Researcher: The target is a bacterial toluene monooxygenase protein, possibly one domain of it. Where is the nanobody modelled to bind?

Target: MMSEEVAGVYDRVGPVLQAGTVTNAIIAAIKDLNKDVMVVDRGAYVRVLVPQCCVVTRSAIEKHLGRPFRFPGELETVMSAFKGSLQLNQEDAAWRFAVRTRKSG

Starting nanobody: EVQLQASGGGLVQAGGSLRLSCAASRSISNVLRNGWYRQAPGKQRELVASILVNGGIEYPDSVKGRFAISRDNAENTVYLQMNSLKPEDTAVYYCNTRTFDGRDFWGQGTQVTVSS

Modeller: On several strands, with neighbouring helices and loops. All structures and binding outcomes here are computed estimates, not measurements. Numbering is sequential along each chain, and residues are the nanobody's unless marked as the target's.

Researcher: What does L32F+E58D do? In CDR1, Leu32 rests against target Val55 and Ala94. In CDR2, Glu58 hydrogen-bonds to target Thr57, Ser59 and the Ala60 backbone.

Modeller: Predicted binding is reduced, and no reliable pose emerges. Phenylalanine may crowd the strands, though neither mutation is isolated.

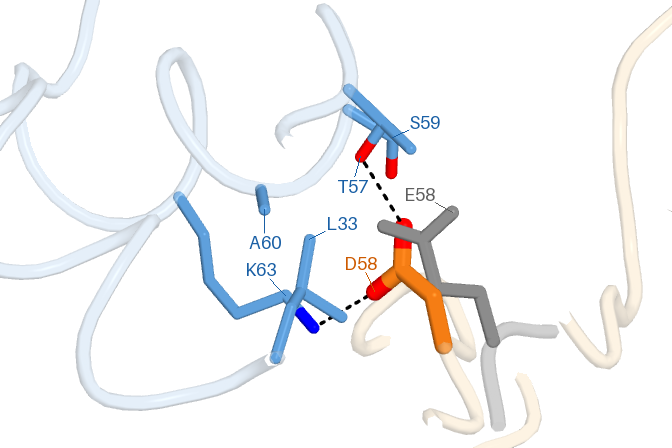
E58D, with the old side chain gray, the new orange, and target Thr57, Ser59 and Ala60 blue. The close-ups each come from a single predicted structure, whose polar contacts are dashed; some don't hold up in repeat predictions, and the text doesn't count them.

Researcher: And R98E+F100Y, in CDR3? Arg98 forms a salt bridge with target Asp92, while Phe100 lies against target Cys53, Ala94 and Arg96.

Modeller: Predicted affinity is far lower. The pose is uncertain, but glutamate would plausibly repel target Asp92.

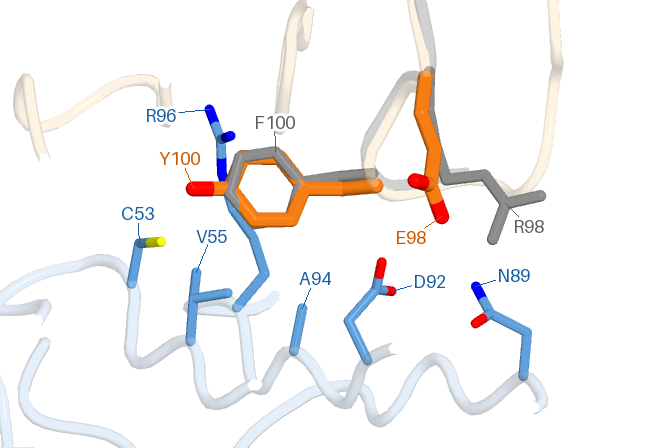
R98E+F100Y overlaid on the baseline pose, near target Asp92 and Arg96.

Researcher: What about V31F+N54F+F100L? Val31 has no stable contact, CDR2's Asn54 hydrogen-bonds to target Asn34, and Phe100 covers the strands.

Modeller: Predicted affinity decreases sharply, with no dependable placement. Losing either the amide's hydrogen bond or the ring's packing could contribute.

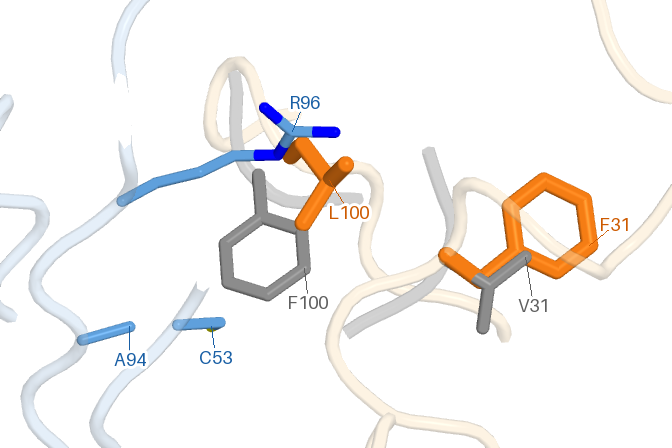
V31F and F100L, with target Cys53, Ala94 and Arg96.

Researcher: N54L+D101E+G102K replaces that asparagine and two CDR3 residues that graze target Gln87. How does it fare?

Modeller: Predicted binding is greatly reduced. Contacts are unresolved, but leucine cannot hydrogen-bond like asparagine, which may matter.

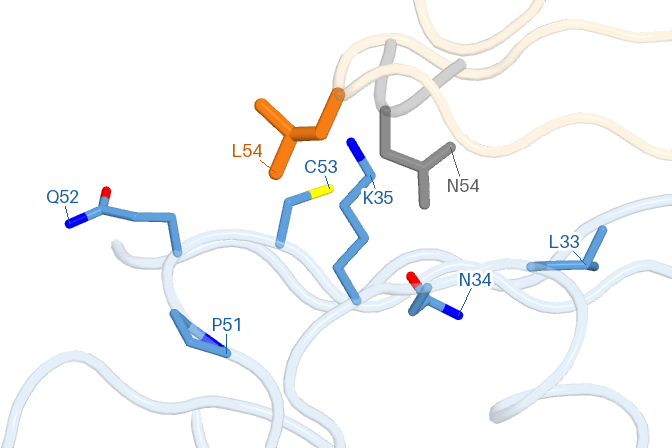
N54L beside target Leu33 and Asn34.

Researcher: And N54Y+R98T, changing the partners of target Asn34 and Asp92?

Modeller: This design has much lower predicted affinity and no settled pose. Threonine cannot form the salt bridge, and tyrosine may be too bulky.

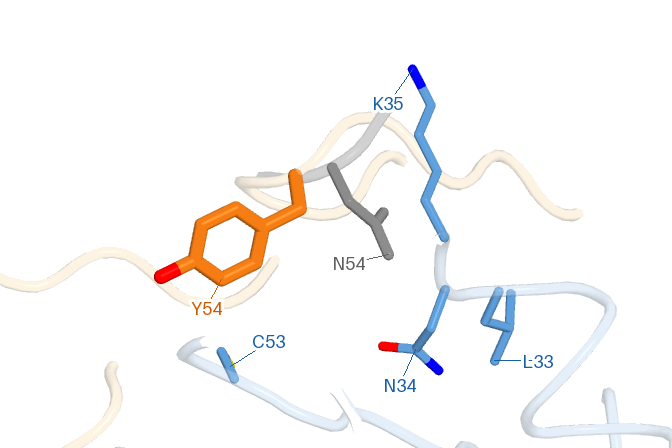
N54Y near target Asn34 and Lys35.

Researcher: What comes of E58P+R98H, at the hydrogen bonds around target Ser59 and the bridge to target Asp92?

Modeller: A large decrease in predicted affinity, without a trustworthy pose. Proline lacks a polar side chain and histidine is mostly neutral, so both interactions probably suffer.

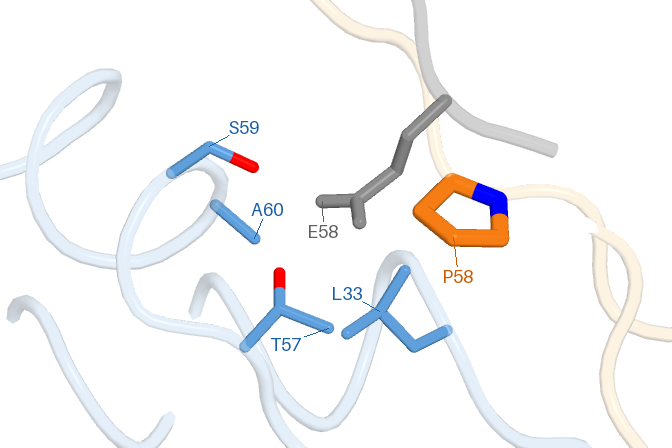
E58P beside target Thr57, Ser59 and Ala60.

Researcher: How about L52F+V53H+G102R? In CDR2, Leu52 contacts target Leu33 and Val55, and Val53 brushes target Cys53. Gly102 skims target Gln87.

Modeller: Predicted binding is improved, making this the baseline. Phe52 lies across target Val55, Thr57 and Asp92, and Arg102 meets target Gln87. His53 has no stable contact, and Leu32 loses target Val55. The larger side chains at 52 and 102 may cover the strands better.

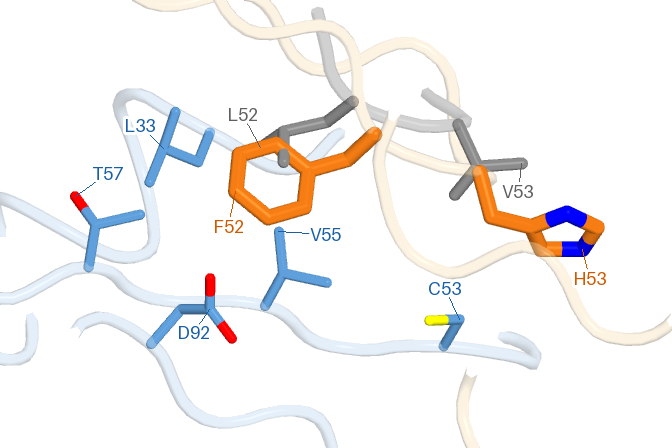
L52F and V53H, with target Cys53, Val55, Thr57 and Asp92.

Researcher: And N54S+G56A? Asn54 bonds to target Asn34, and Gly56 lightly touches target Leu33.

Modeller: Predicted affinity is much lower, and placement is unclear. Serine may be too short for the hydrogen bond, although its effect is not isolated.

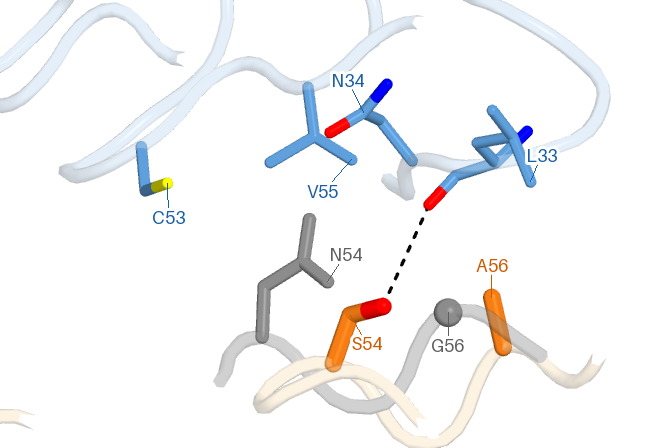
N54S+G56A near target Leu33 and Asn34.

Researcher: What does F52L+R98S do? Phe52 spans the strands, and Arg98 holds target Asn89 and Asp92.

Modeller: It strongly reduces predicted binding. Leu52 contacts only target Leu33, and Ser98 hydrogen-bonds to target Asp92. Leu32 regains target Val55, while Asn54 switches from target Asn34 to the target Leu33 backbone. The lost ring and charge pairing likely outweigh these adjustments.

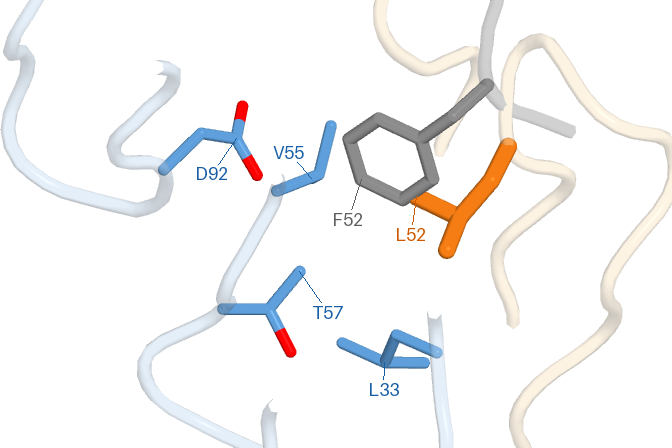
F52L among target Leu33, Val55, Thr57 and Asp92.

Researcher: And N30F+R98L+F100I? Asn30 hydrogen-bonds to target Arg96, Arg98 pairs with target Asp92, and Phe100 leans on target Cys53 and Arg96.

Modeller: Predicted affinity decreases steeply, leaving no credible pose. Leucine probably makes a poor partner for the aspartate, among other possible costs.

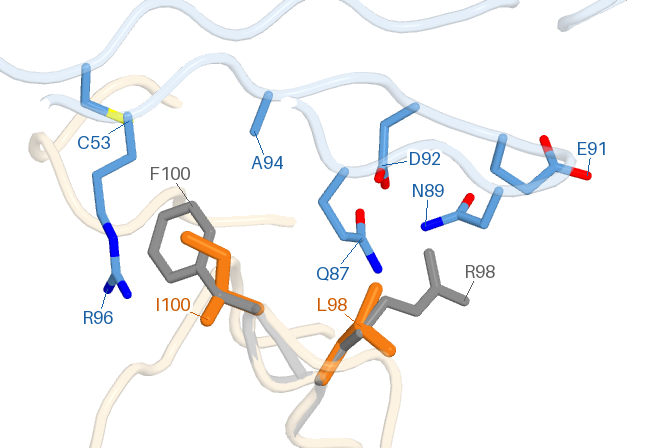
R98L and F100I overlaid on the baseline pose, near target Asp92 and Arg96.

Researcher: What about L32I+F52Y+I57T? Leu32 touches target Ala94, Phe52 covers target Val55, Thr57 and Asp92, and Ile57 grazes target Leu33.

Modeller: Predicted binding is heavily reduced. With no reliable structure, I can only suggest that isoleucine's branching or tyrosine's hydroxyl fits poorly.

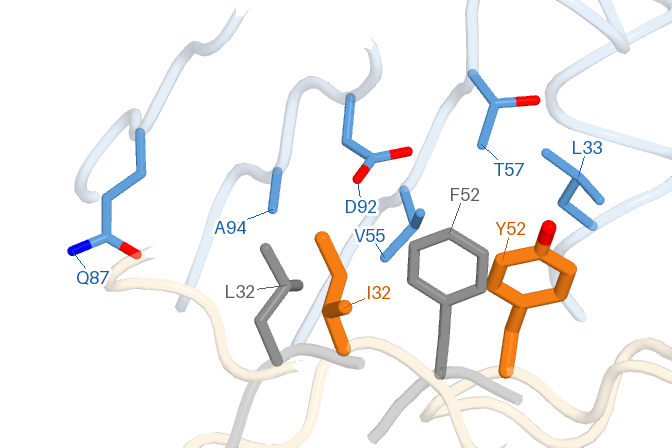
L32I and F52Y, with target Val55, Asp92 and Ala94.

Researcher: How does N30G+E58D fare? Asn30 bonds to target Arg96, and Glu58 to target Thr57, Ser59 and Ala60.

Modeller: Predicted affinity increases, and both mutations enter the baseline. Gly30 makes no lasting contact. Asp58 loses target Ala60 but keeps the other hydrogen bonds, touches target Leu33 and forms a salt bridge with target Lys63. The shorter acid may fit more snugly here. It also appears in L32F+E58D, so accompanying mutations evidently matter.

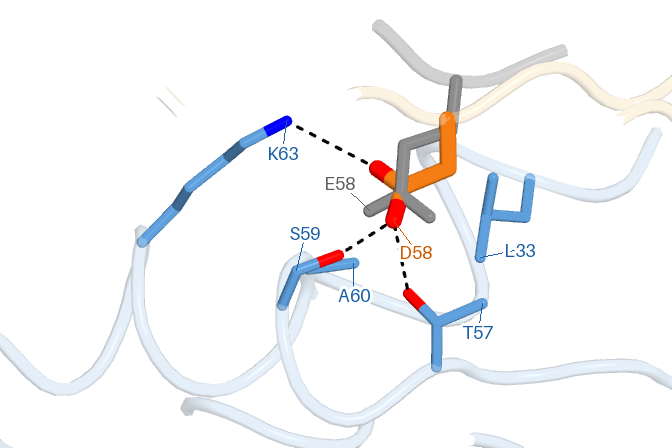
E58D with target Leu33, Thr57, Ser59 and Lys63.

Researcher: And F52Y+G56L+F100R? Phe52 covers target Val55, and Gly56 brushes target Leu33. Phe100 contacts target Cys53 and Arg96, its backbone bonding to target Gln87.

Modeller: Predicted affinity is far lower, with the pose undetermined. Arg100 could repel target Arg96, and tyrosine at 52 is again suspect.

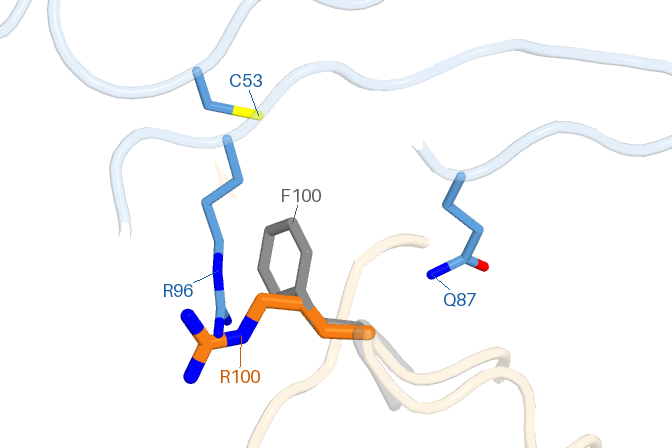
F100R overlaid on the baseline pose, near target Cys53, Gln87 and Arg96.

Researcher: What of D58Y+F100W+R102N? Asp58 bonds to target Thr57, Ser59 and Lys63, Phe100 meets target Cys53 and Arg96, and Arg102 hydrogen-bonds to the target Leu86 backbone.

Modeller: Predicted binding is greatly reduced. Tyr58 rests on target Leu33, Ser59 and Ala60, and Trp100 on target Gln87, Ala94 and Arg96. Asn102 hydrogen-bonds to target Gln87, and Asn54 gains target Cys53. The new packing apparently cannot replace the lost polar bonds.

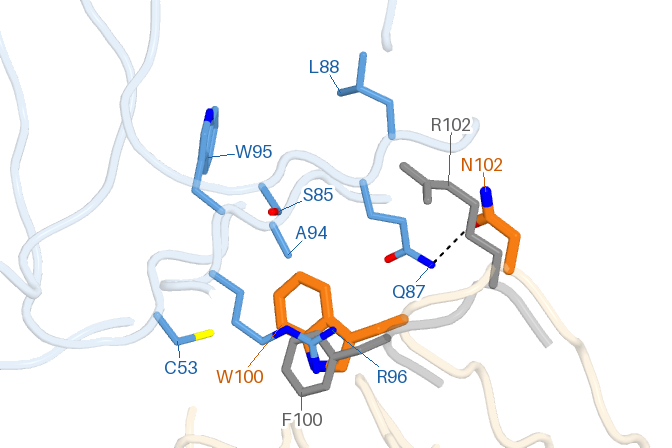
F100W and R102N, with target Gln87, Ala94 and Arg96.

Researcher: And R33Q+G56S+T99V? Arg33 now pairs with target Glu91, Gly56 skims target Leu33, and Thr99's backbone bonds to target Gln87.

Modeller: The result is much lower predicted affinity and no firm placement. Removing a positive charge beside the target's acidic patch is a plausible cause.

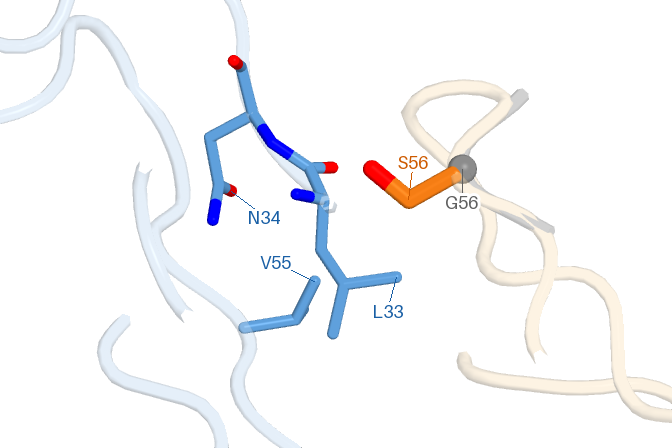
G56S overlaid on the baseline pose, beside target Leu33.

Researcher: What does G56A+I57T do, where both old residues only graze target Leu33?

Modeller: Predicted affinity is higher, so this becomes the baseline. Ala56 settles against target Leu33, Thr57 still just brushes it, and framework Tyr37 loses contact with target Glu91. Alanine's methyl probably adds useful packing. Both mutations occur in earlier losing designs, which points suspicion at their companions there.

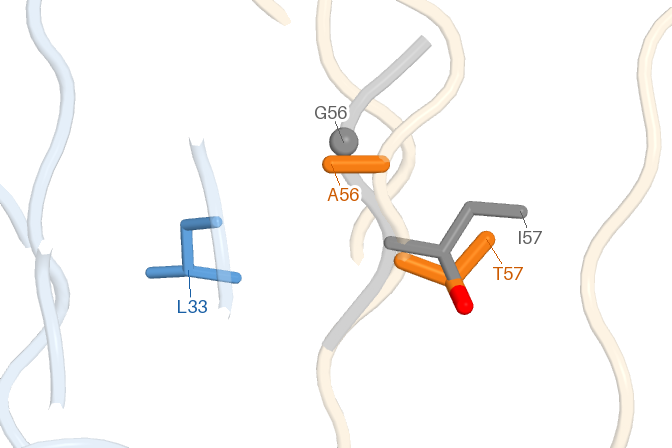
G56A+I57T beside target Leu33.

Researcher: And F52K+R98L+R102Y? Phe52 covers target Val55, Arg98 holds target Asn89 and Asp92, and Arg102 contacts target Leu86 and Gln87.

Modeller: Predicted affinity decreases greatly. No pose is dependable, but putting charge on a hydrophobic patch while removing a salt bridge is likely costly.

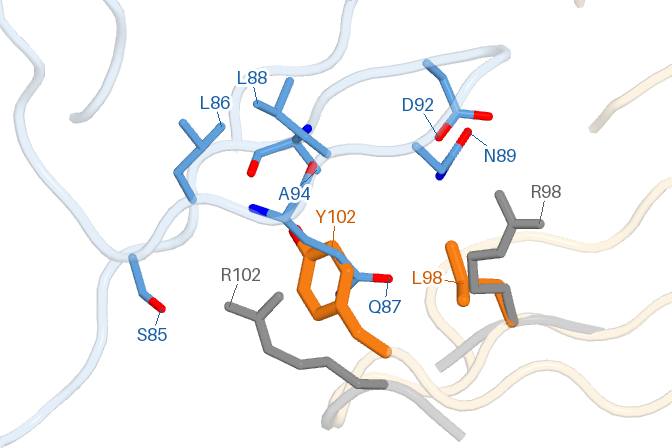
R98L and R102Y overlaid on the baseline pose, near target Gln87 and Asp92.

Researcher: How about T57K+R98S, at the light contact with target Leu33 and the bonds to target Asn89 and Asp92?

Modeller: Predicted binding is reduced. Lys57 still grazes target Leu33, Ser98 has no stable partner, and Phe100 loses its backbone bond to target Gln87. Losing arginine is the likelier cause.

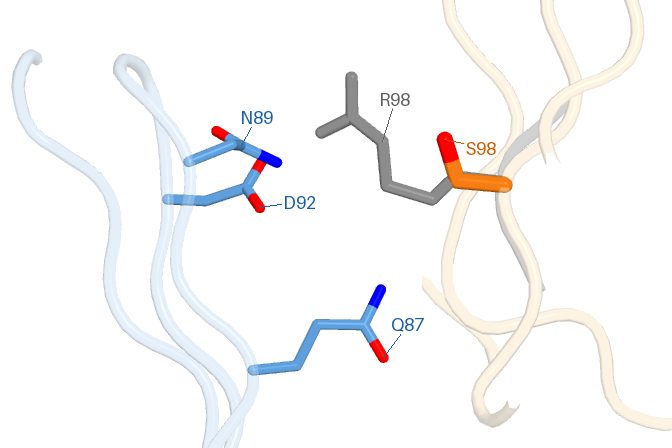
R98S with target Gln87, Asn89 and Asp92.

Researcher: And F52L+R102Y, changing the ring over target Val55 and the arginine bonded to target Leu86?

Modeller: Predicted affinity is far lower, with no convincing pose. Leucine probably covers less surface, and tyrosine may miss the backbone bond.

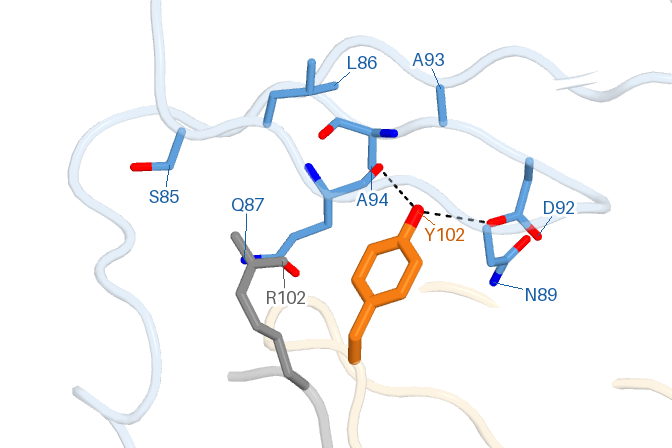
R102Y near target Leu86 and Gln87.

Researcher: Which design is best overall?

Modeller: The one carrying N30G+L52F+V53H+G56A+I57T+E58D+G102R, with a confidently modelled interface and much higher predicted affinity than the start.

Its sequence: EVQLQASGGGLVQAGGSLRLSCAASRSISGVLRNGWYRQAPGKQRELVASIFHNGATDYPDSVKGRFAISRDNAENTVYLQMNSLKPEDTAVYYCNTRTFDRRDFWGQGTQVTVSS

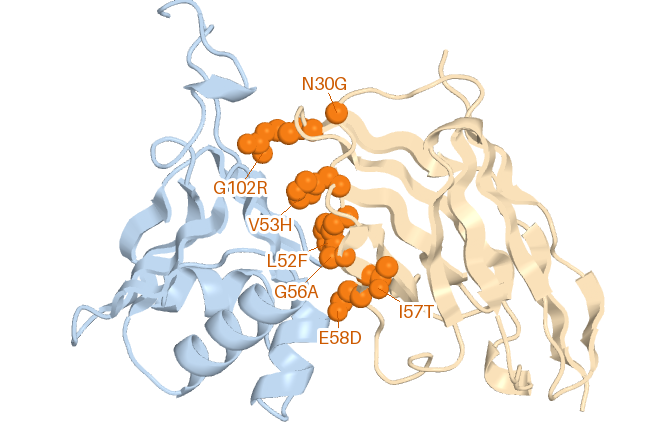
The final complex, with the target pale blue, the nanobody pale orange and mutated side chains as orange spheres.

Researcher: What does this target want from a binder?

Modeller: Mutations come in groups, so individual roles are inferred. For packing, the predictions favor Phe52 over target Val55 and Thr57, Phe100 against target Cys53 and Arg96, Leu32 on target Ala94, and small Ala56 beside target Leu33.

Around these, they favor matched polar groups: Arg33 and Arg98 at target Asp92, Arg102 reaching the target Leu86 backbone, and Asn54 bonding near target Leu33 and Asn34. Asp58 hydrogen-bonds to target Thr57 and Ser59, though its salt bridge is absent from the final model. The CDR3 backbone holds target Gln87.

They disfavor designs that replace Arg98 or Asn54, swap either phenylalanine even for another aromatic, or trade polar bonds for bulk.